# Nanobody recognition of a Cu(+) exporting ATPase

A small protein surface rich in charged and polar groups is a demanding site, because a binder must compensate for the water it displaces from them. The target here, a sequence from a Cu(+) exporting ATPase, posed this problem to a nanobody.

Target sequence: MTKIIMKLDTLTCPSCMTKIEGALNKMDGVKGVKVLFNASKIKAEVEPEIKGEALKQTVENLGYTVKDLKTKVSES

Starting nanobody: ELQLVESGGGLVQAGGSLTVSCAASGFTIRYYSMGWSRQAPGKERELVAGINKGGTIEYADTVKGRFTISRDNAKNTLYLQMNSLKPEDTAMYYCARGSYNPGGGYGYYNYWGQGTQVTVSG

The predicted pose of the binder on its target:
């Protein structure tokens, strides 16, 4: 299982969550997305071939700054 | 490694039916946009049927009502049922997978199998 965790600048609008979740959920290979508004974090579960940089690029193309990106791989 | 292996093509008479299959390995088709394209001699490859992650299906106008795309997630296999076949349906049929794209969008396939030939004689 591969998880991508991105830390953003502080989110100030609720519609930002829907915009980010919508865009990421449309990406092929993305299994699930959760935007944690109060933590300004995005958690995504992806297929193993998916690189976190692709998700980061998508978020940045929407106009949001990604401050940190982590990839966690677990075997289960 | 990623593989798309098409099968089920062959020679069929006009008005006949044929089902082509695409066995996928190395990824889970449930999480990708999948489709069928075809290329006849001397023509550009065209998308004939697609199904996105959410199950929304699109068909080219030239095949609408005659072709049915489906997938079996348990078998990781994509299907195209072709009915009422016409000679102009003669082509190499390719299974296609969408890839993630920073901008998103339908219809951007960048991985294909080797294809299976469908020949419709009149």
């Amino acid at each position: 299982m591969t998880k991508i965790i991105m830390k953003l600048d502080t989110l100030t609008c609720p519609s930002c969550m829907t915009k980010i979740e919508g865009a990421l959920n449309k990406m092929d290979g993305v299994k699930g997305v959760k935007v944690l508004f109060n933590a300004s974090k995005i958690k995504a579960e992806v297929e193993p071939e998916i690189k976190g940089e692709a998700l980061k690029q998508t978020v940045e193309n929407l106009g949001y700054t990604v401050k940190d990106l982590k990839t966690k791989v677990s075997e289960s | 490694e990623l593989q798309l292996v098409e099968s089920g093509g062959g020679l069929v008479q006009a008005g006949g039916s044929l089902t082509v299959s695409c066995a996928a390995s190395g990824f889970t088709i449930r999480y990708y946009s999948m489709g069928w394209s075809r290329q006849a001699p001397g023509k550009e490859r065209e998308l004939v049927a697609g199904i996105n992650k959410g199950g929304t299906i699109e068909y080219a106008d030239t095949v609408k009502g005659r072709f049915t795309i489906s997938r079996d997630n348990a078998k990781n296999t994509l299907y195209l049922q072709m009915n009422s076949l016409k000679p102009e349906d003669t082509a190499m049929y390719y299974c296609a997978r969408g890839s993630y794209n920073p901008g998103g969008g339908y219809g951007y396939y960048n991985y294909w199998g080797q294809g299976t030939q469908v020949t419709v004689s009149g």

All structures and changes in binding were computed, and none was confirmed by experiment. Residues are numbered sequentially along each chain, without an antibody numbering scheme. Each trial modified the best design so far, called the baseline, and was compared with it.

## The three binding loops

Trial 1 made the CDR3 substitution S99F, and the predicted hold on the target was neither tighter nor looser. Neither design could be placed reliably on the target, so contacts offered no explanation. The starting nanobody remained the baseline.

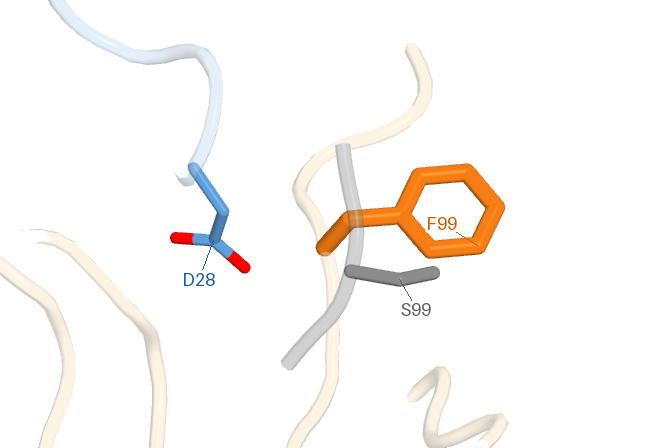
S99F near target Asp28, with the old side chain in gray, the new one in orange and the target in blue. Each close-up shows one of several predicted models, with close polar atoms joined by dashes; the description keeps to bonds found in a majority of the models.

Trial 2 combined T28K, K53Y, R97K and Y100L, which lowered affinity in silico. The substitutions spanned all three loops, but without a dependable binding geometry the loss could not be traced, and they were dropped.

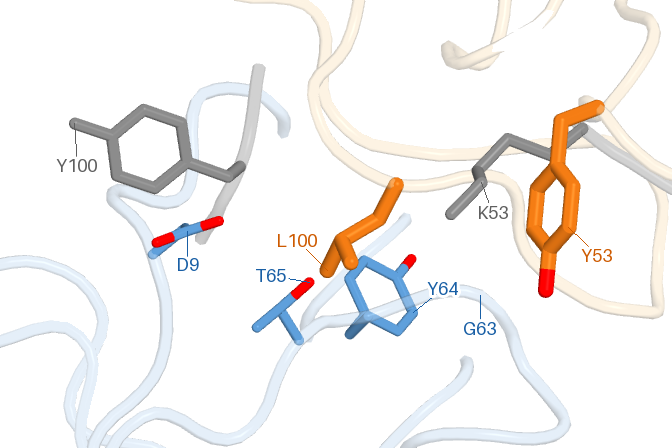
K53Y and Y100L near target Asp9, Gly63, Tyr64 and Thr65, with the old binder overlaid on the new pose.

For Y31F, Y32M, R97G and G98D in trial 3, predicted binding moved downward. The set removed hydroxyl groups from CDR1 and made CDR3 more negative, but the pose remained uncertain and no cause could be assigned.

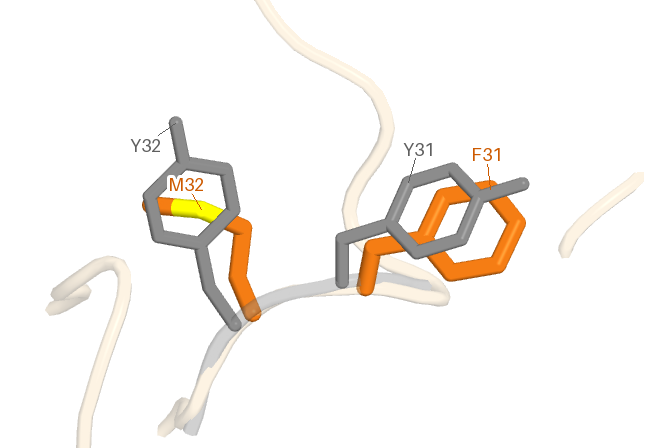
Y32M and Y31F, with the old binder overlaid on the new pose and no target residue close enough to draw.

With Y31W, S33Y, K53Y and G98I in trial 4, the nanobody was expected to bind less avidly. The added aromatic and aliphatic bulk produced no well-defined complex to interpret, and the baseline stood.

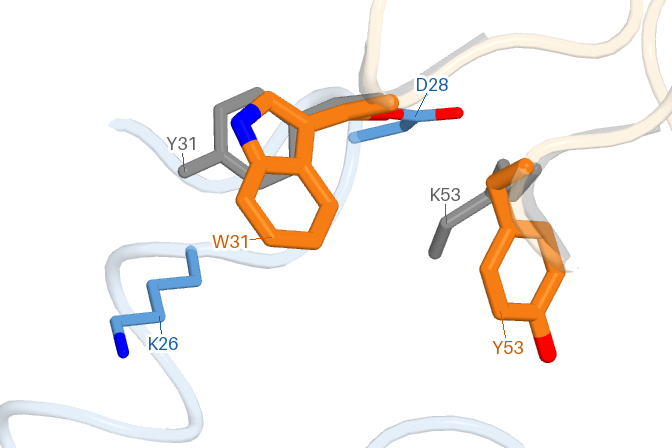
K53Y and Y31W near target Lys26 and Asp28, with the old binder overlaid on the new pose.

Trial 5 introduced Y100P, and the predicted hold became tighter. A credible pose emerged, with binder Pro100 resting against target Ile50. Proline restricts the backbone and offers a compact nonpolar ring, so it may have shaped CDR3 to fit this hydrophobic spot. Y100P was carried forward.

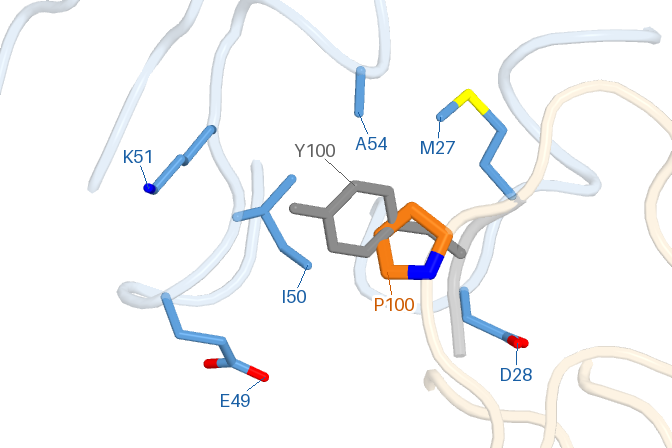
Y100P among target Met27, Asp28, Glu49, Ile50, Lys51 and Ala54.

## Around target Asp28 and Gly29

In trial 6, Y31Q, S33G, K53F and S99R sharply lowered computed affinity. In the baseline, binder Tyr31 formed a main-chain hydrogen bond with target Gly29 and lay against Lys31 and Glu47. Binder Ser33 and the backbone of Ser99 hydrogen-bonded to target Asp28, while binder Lys53 bonded to the backbone of target Asn25, Met27 and Val30. The variant had no reliable pose. Losing the Ser33 hydroxyl and Lys53 ammonium group was a plausible cause, although neither was tested alone.

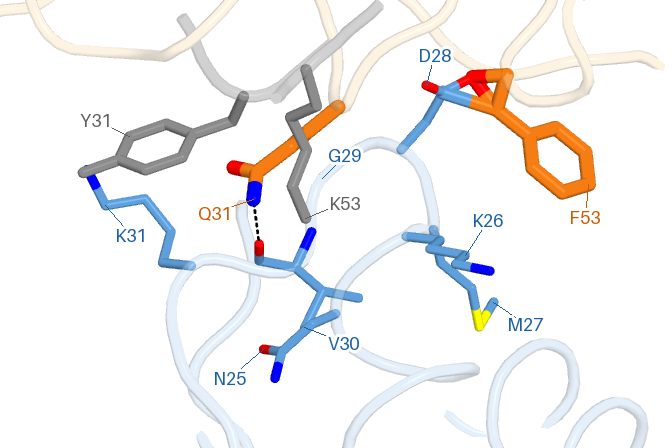
Y31Q and K53F beside the target segment from Asn25 to Lys31.

For Y32F, S99Y, P100F and P102Y in trial 7, predicted binding fell steeply. Binder Tyr32 had covered target Asp28, Gly29 and Glu47 and hydrogen-bonded to Glu49, while binder Pro102 had grazed target Gln57, Thr58 and Asn61. The variant could no longer be positioned with confidence. The missing Tyr32 hydroxyl, a bulkier and less constrained CDR3, or both may have been responsible.

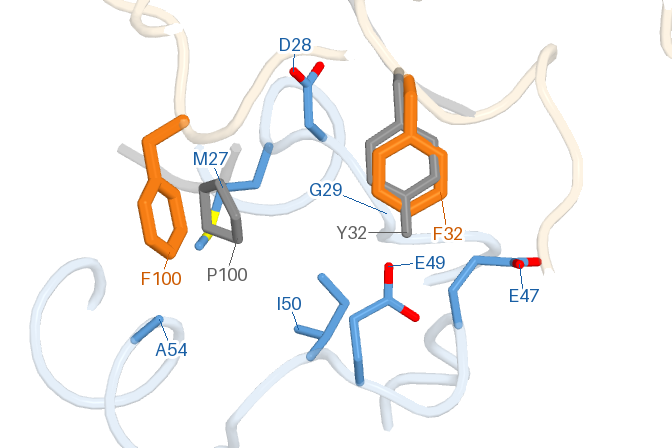
Y32F and P100F near target Met27, Asp28, Gly29, Glu47, Glu49 and Ile50.

## Beside the target helices

With G54F in trial 8, the nanobody was expected to bind more avidly. Gly54 in CDR2 had made no persistent contact, whereas Phe54 lay against target Lys26. An aromatic ring can cover the methylene groups of lysine, and this added packing probably explained the gain. G54F joined Y100P in the baseline.

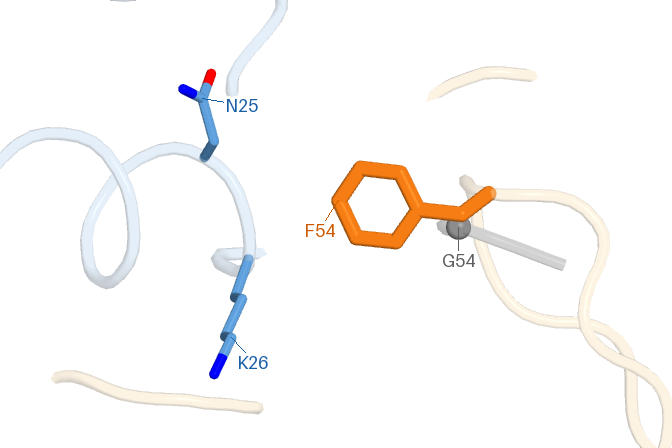
G54F beside target Asn25 and Lys26.

Trial 9 made G103A, and the modelled hold was essentially unchanged. Binder Gly103 had brushed target Gln57, Thr58 and Asn61, whereas alanine made no lasting contact. Binder Tyr106 also lost its packing against target Lys26, suggesting that these contacts contributed little at this stage. Glycine was retained.

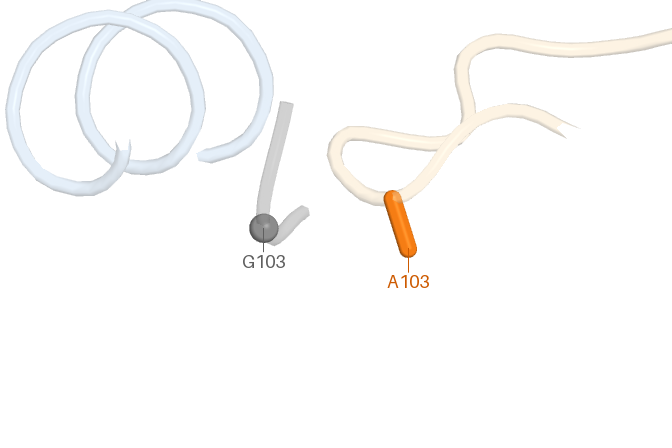
G103A, with the old binder overlaid on the new pose and no target residue close enough to draw.

## CDR1 and CDR3 against the acidic loops

In trial 10, Y32N greatly lowered affinity in silico. Binder Tyr32 had combined packing against target Asp28, Gly29 and Glu47 with a hydrogen bond to Glu49, and with asparagine no trustworthy pose remained. The shorter amide presumably could neither cover that surface nor reach the carboxylate.

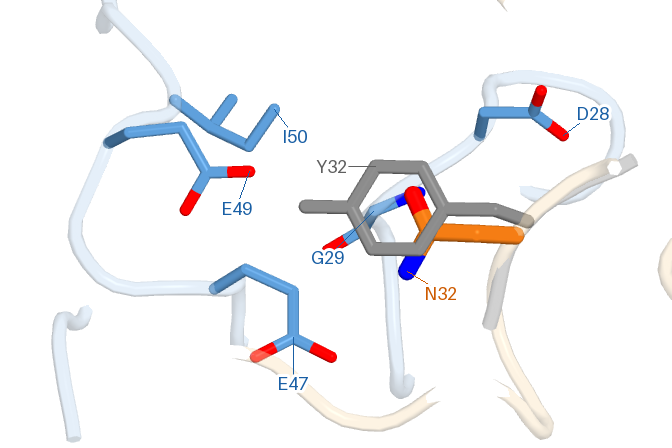
Y32N near target Asp28, Gly29, Glu47, Glu49 and Ile50.

For F27M, G98E, S99P and Y106A in trial 11, the predicted direction of binding was downward. Binder Met27 only skimmed target Glu47, as phenylalanine had, and binder Glu98 lost glycine's faint contact with target Asp28. Binder Pro99, which lacks an amide hydrogen, gave up the backbone bond to that aspartate, and Pro100 stopped packing against it. Binder Ala106 merely grazed target Ala54, whereas tyrosine had leaned on Lys26. The pose also shifted, and no single substitution could be blamed.

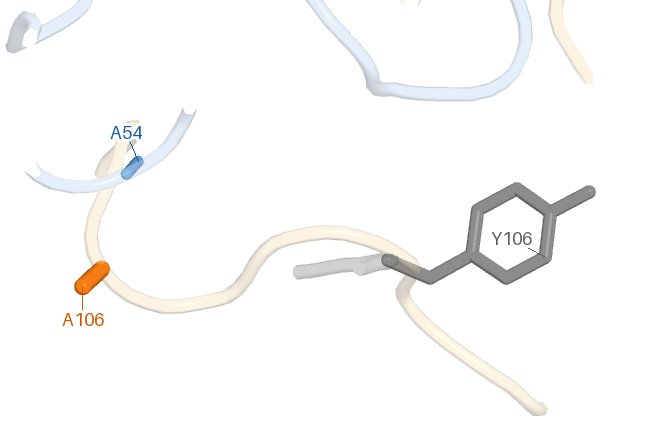
Y106A near target Ala54, with the old binder overlaid on the new pose.

With P100F alone in trial 12, the nanobody was predicted to bind less avidly. Phenylalanine contacted target Met27 in place of Asp28 and Ile50. Binder Ser99 lost its backbone bond to target Asp28, and binder Tyr106 its packing against target Lys26. This suggested that proline's shape mattered more than hydrophobicity alone.

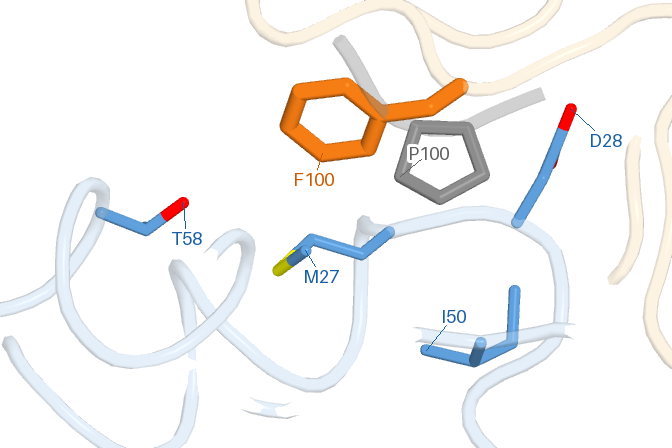
P100F among target Met27, Asp28, Ile50 and Thr58.

Trial 13 introduced Y31H, and the computed hold became looser. Histidine kept the main-chain bond to target Gly29 and the contacts with Lys31 and Glu47, but no longer packed against Gly29. The smaller, more polar ring may have covered this patch less well.

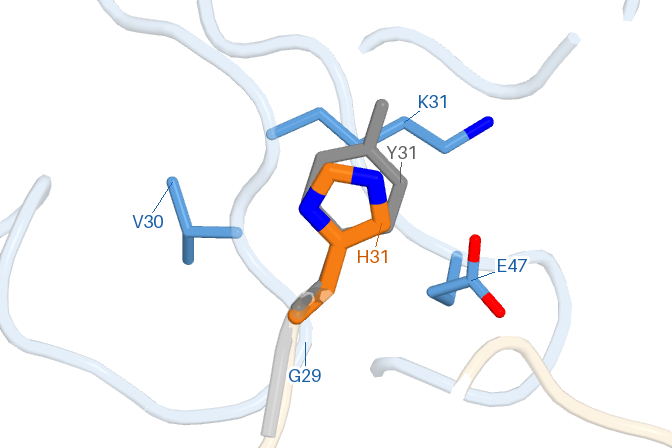
Y31H beside target Gly29, Val30, Lys31 and Glu47.

In trial 14, Y31P lowered modelled affinity. Proline preserved tyrosine's contacts with target Gly29, Lys31 and Glu47, and binder Tyr106 even gained a main-chain bond to target Asp28. The contacts therefore did not explain the loss, and Tyr31 stayed in the baseline.

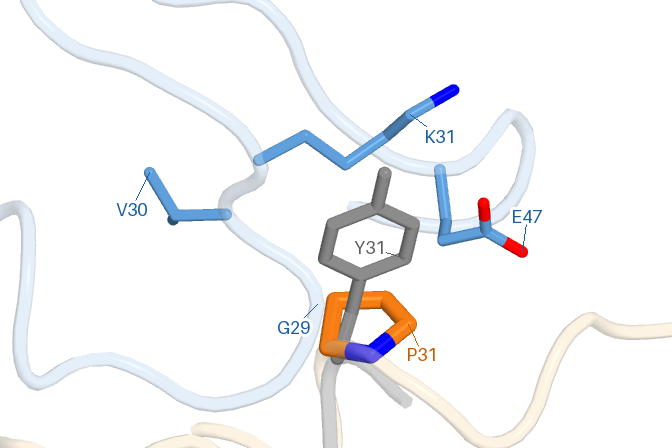
Y31P beside target Gly29, Val30, Lys31 and Glu47.

## Around target Lys26 and Glu47

For I29F, E58T, N101T and Y106G in trial 15, predicted binding moved upward. Binder positions 29, 58 and 101 had no stable target contact before or after. Binder Tyr106 had rested on target Lys26, whereas Gly106 only brushed Lys26, Met27 and Asp28. Binder Lys53 now lay against target Lys26, and binder Tyr31 lost its packing against target Glu47. Removing the large ring may have let the loops settle differently, but indirect effects of the other substitutions could not be excluded. All four were carried forward.

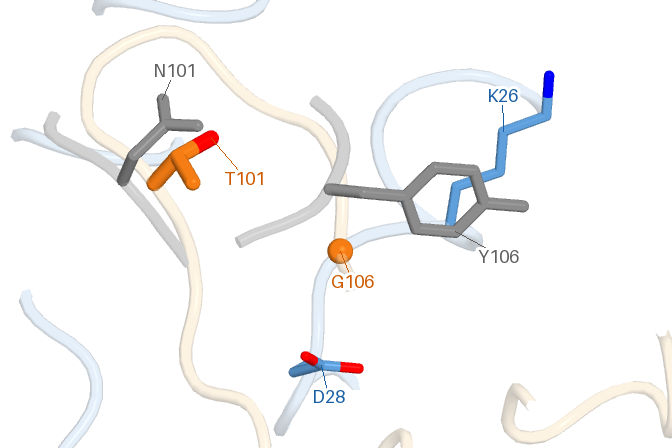
Y106G and N101T, shown with target Lys26 and Asp28.

With T28V in trial 16, the nanobody was expected to bind less avidly. Valine, which has a methyl group in place of threonine's hydroxyl, kept the backbone bond to target Glu47 but exchanged the side-chain hydrogen bond for packing. Binder Tyr32 switched its hydrogen bond from target Glu49 to Glu47, and binder Gly103 lost a backbone bond to target Thr58. New packing of binder Tyr31 against target Gly29 and Glu47 apparently did not compensate.

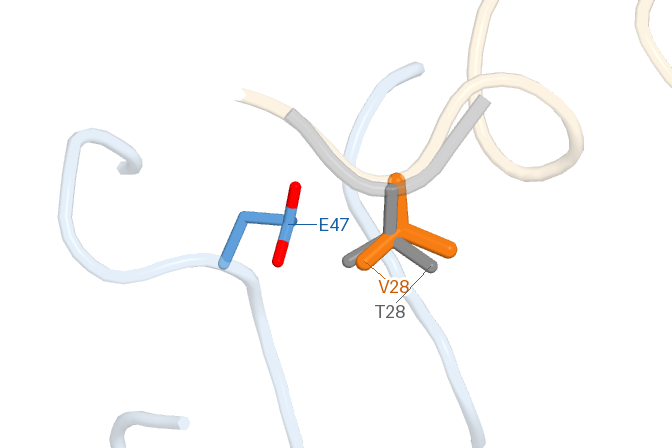
T28V beside target Glu47.

## The interface as a whole

The best design came from trial 15 and carried I29F, G54F, E58T, Y100P, N101T and Y106G. It was predicted to bind far better than the starting nanobody, although its interface was modelled with only moderate confidence.

Final nanobody: ELQLVESGGGLVQAGGSLTVSCAASGFTFRYYSMGWSRQAPGKERELVAGINKFGTITYADTVKGRFTISRDNAKNTLYLQMNSLKPEDTAMYYCARGSPTPGGGGGYYNYWGQGTQVTVSG

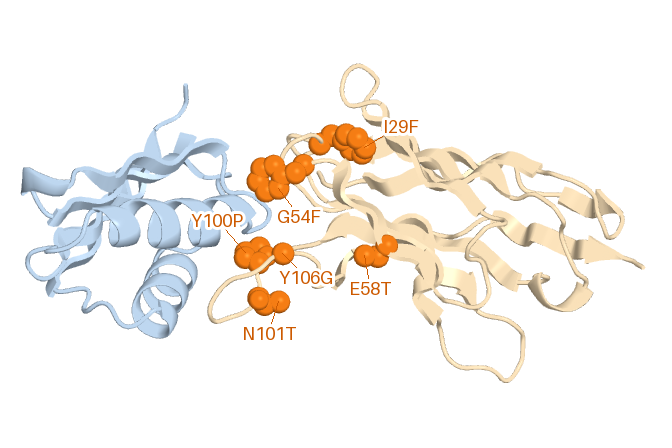
The final complex, with the target in pale blue, the binder in pale orange and side chains that differ from the start as orange spheres.

The predictions favored a binder that supplied hydrogen bonds to the target's acidic loops and exposed backbone. Target Asp28 was engaged by binder Ser33 and the backbones of Ser99 and Gly107, target Glu47 by binder Thr28, and target Glu49 by binder Tyr32 and a salt bridge from Arg97. Binder Lys53 bonded to the target backbone at Asn25, Met27 and Val30. The case for Ser33, Lys53 and Arg97 rested mainly on these contacts, since none was varied alone.

Single substitutions favored a small hydroxyl-bearing side chain at binder position 28, tyrosines at 31 and 32, an aromatic ring at 54 against target Lys26, and a compact proline at 100 against target Ile50. Glycine at binder position 106 was supported only as part of a group. The predictions argued against shrinking either CDR1 tyrosine, placing a large aromatic residue at 100, or trading the hydrogen bond at 28 for nonpolar contact.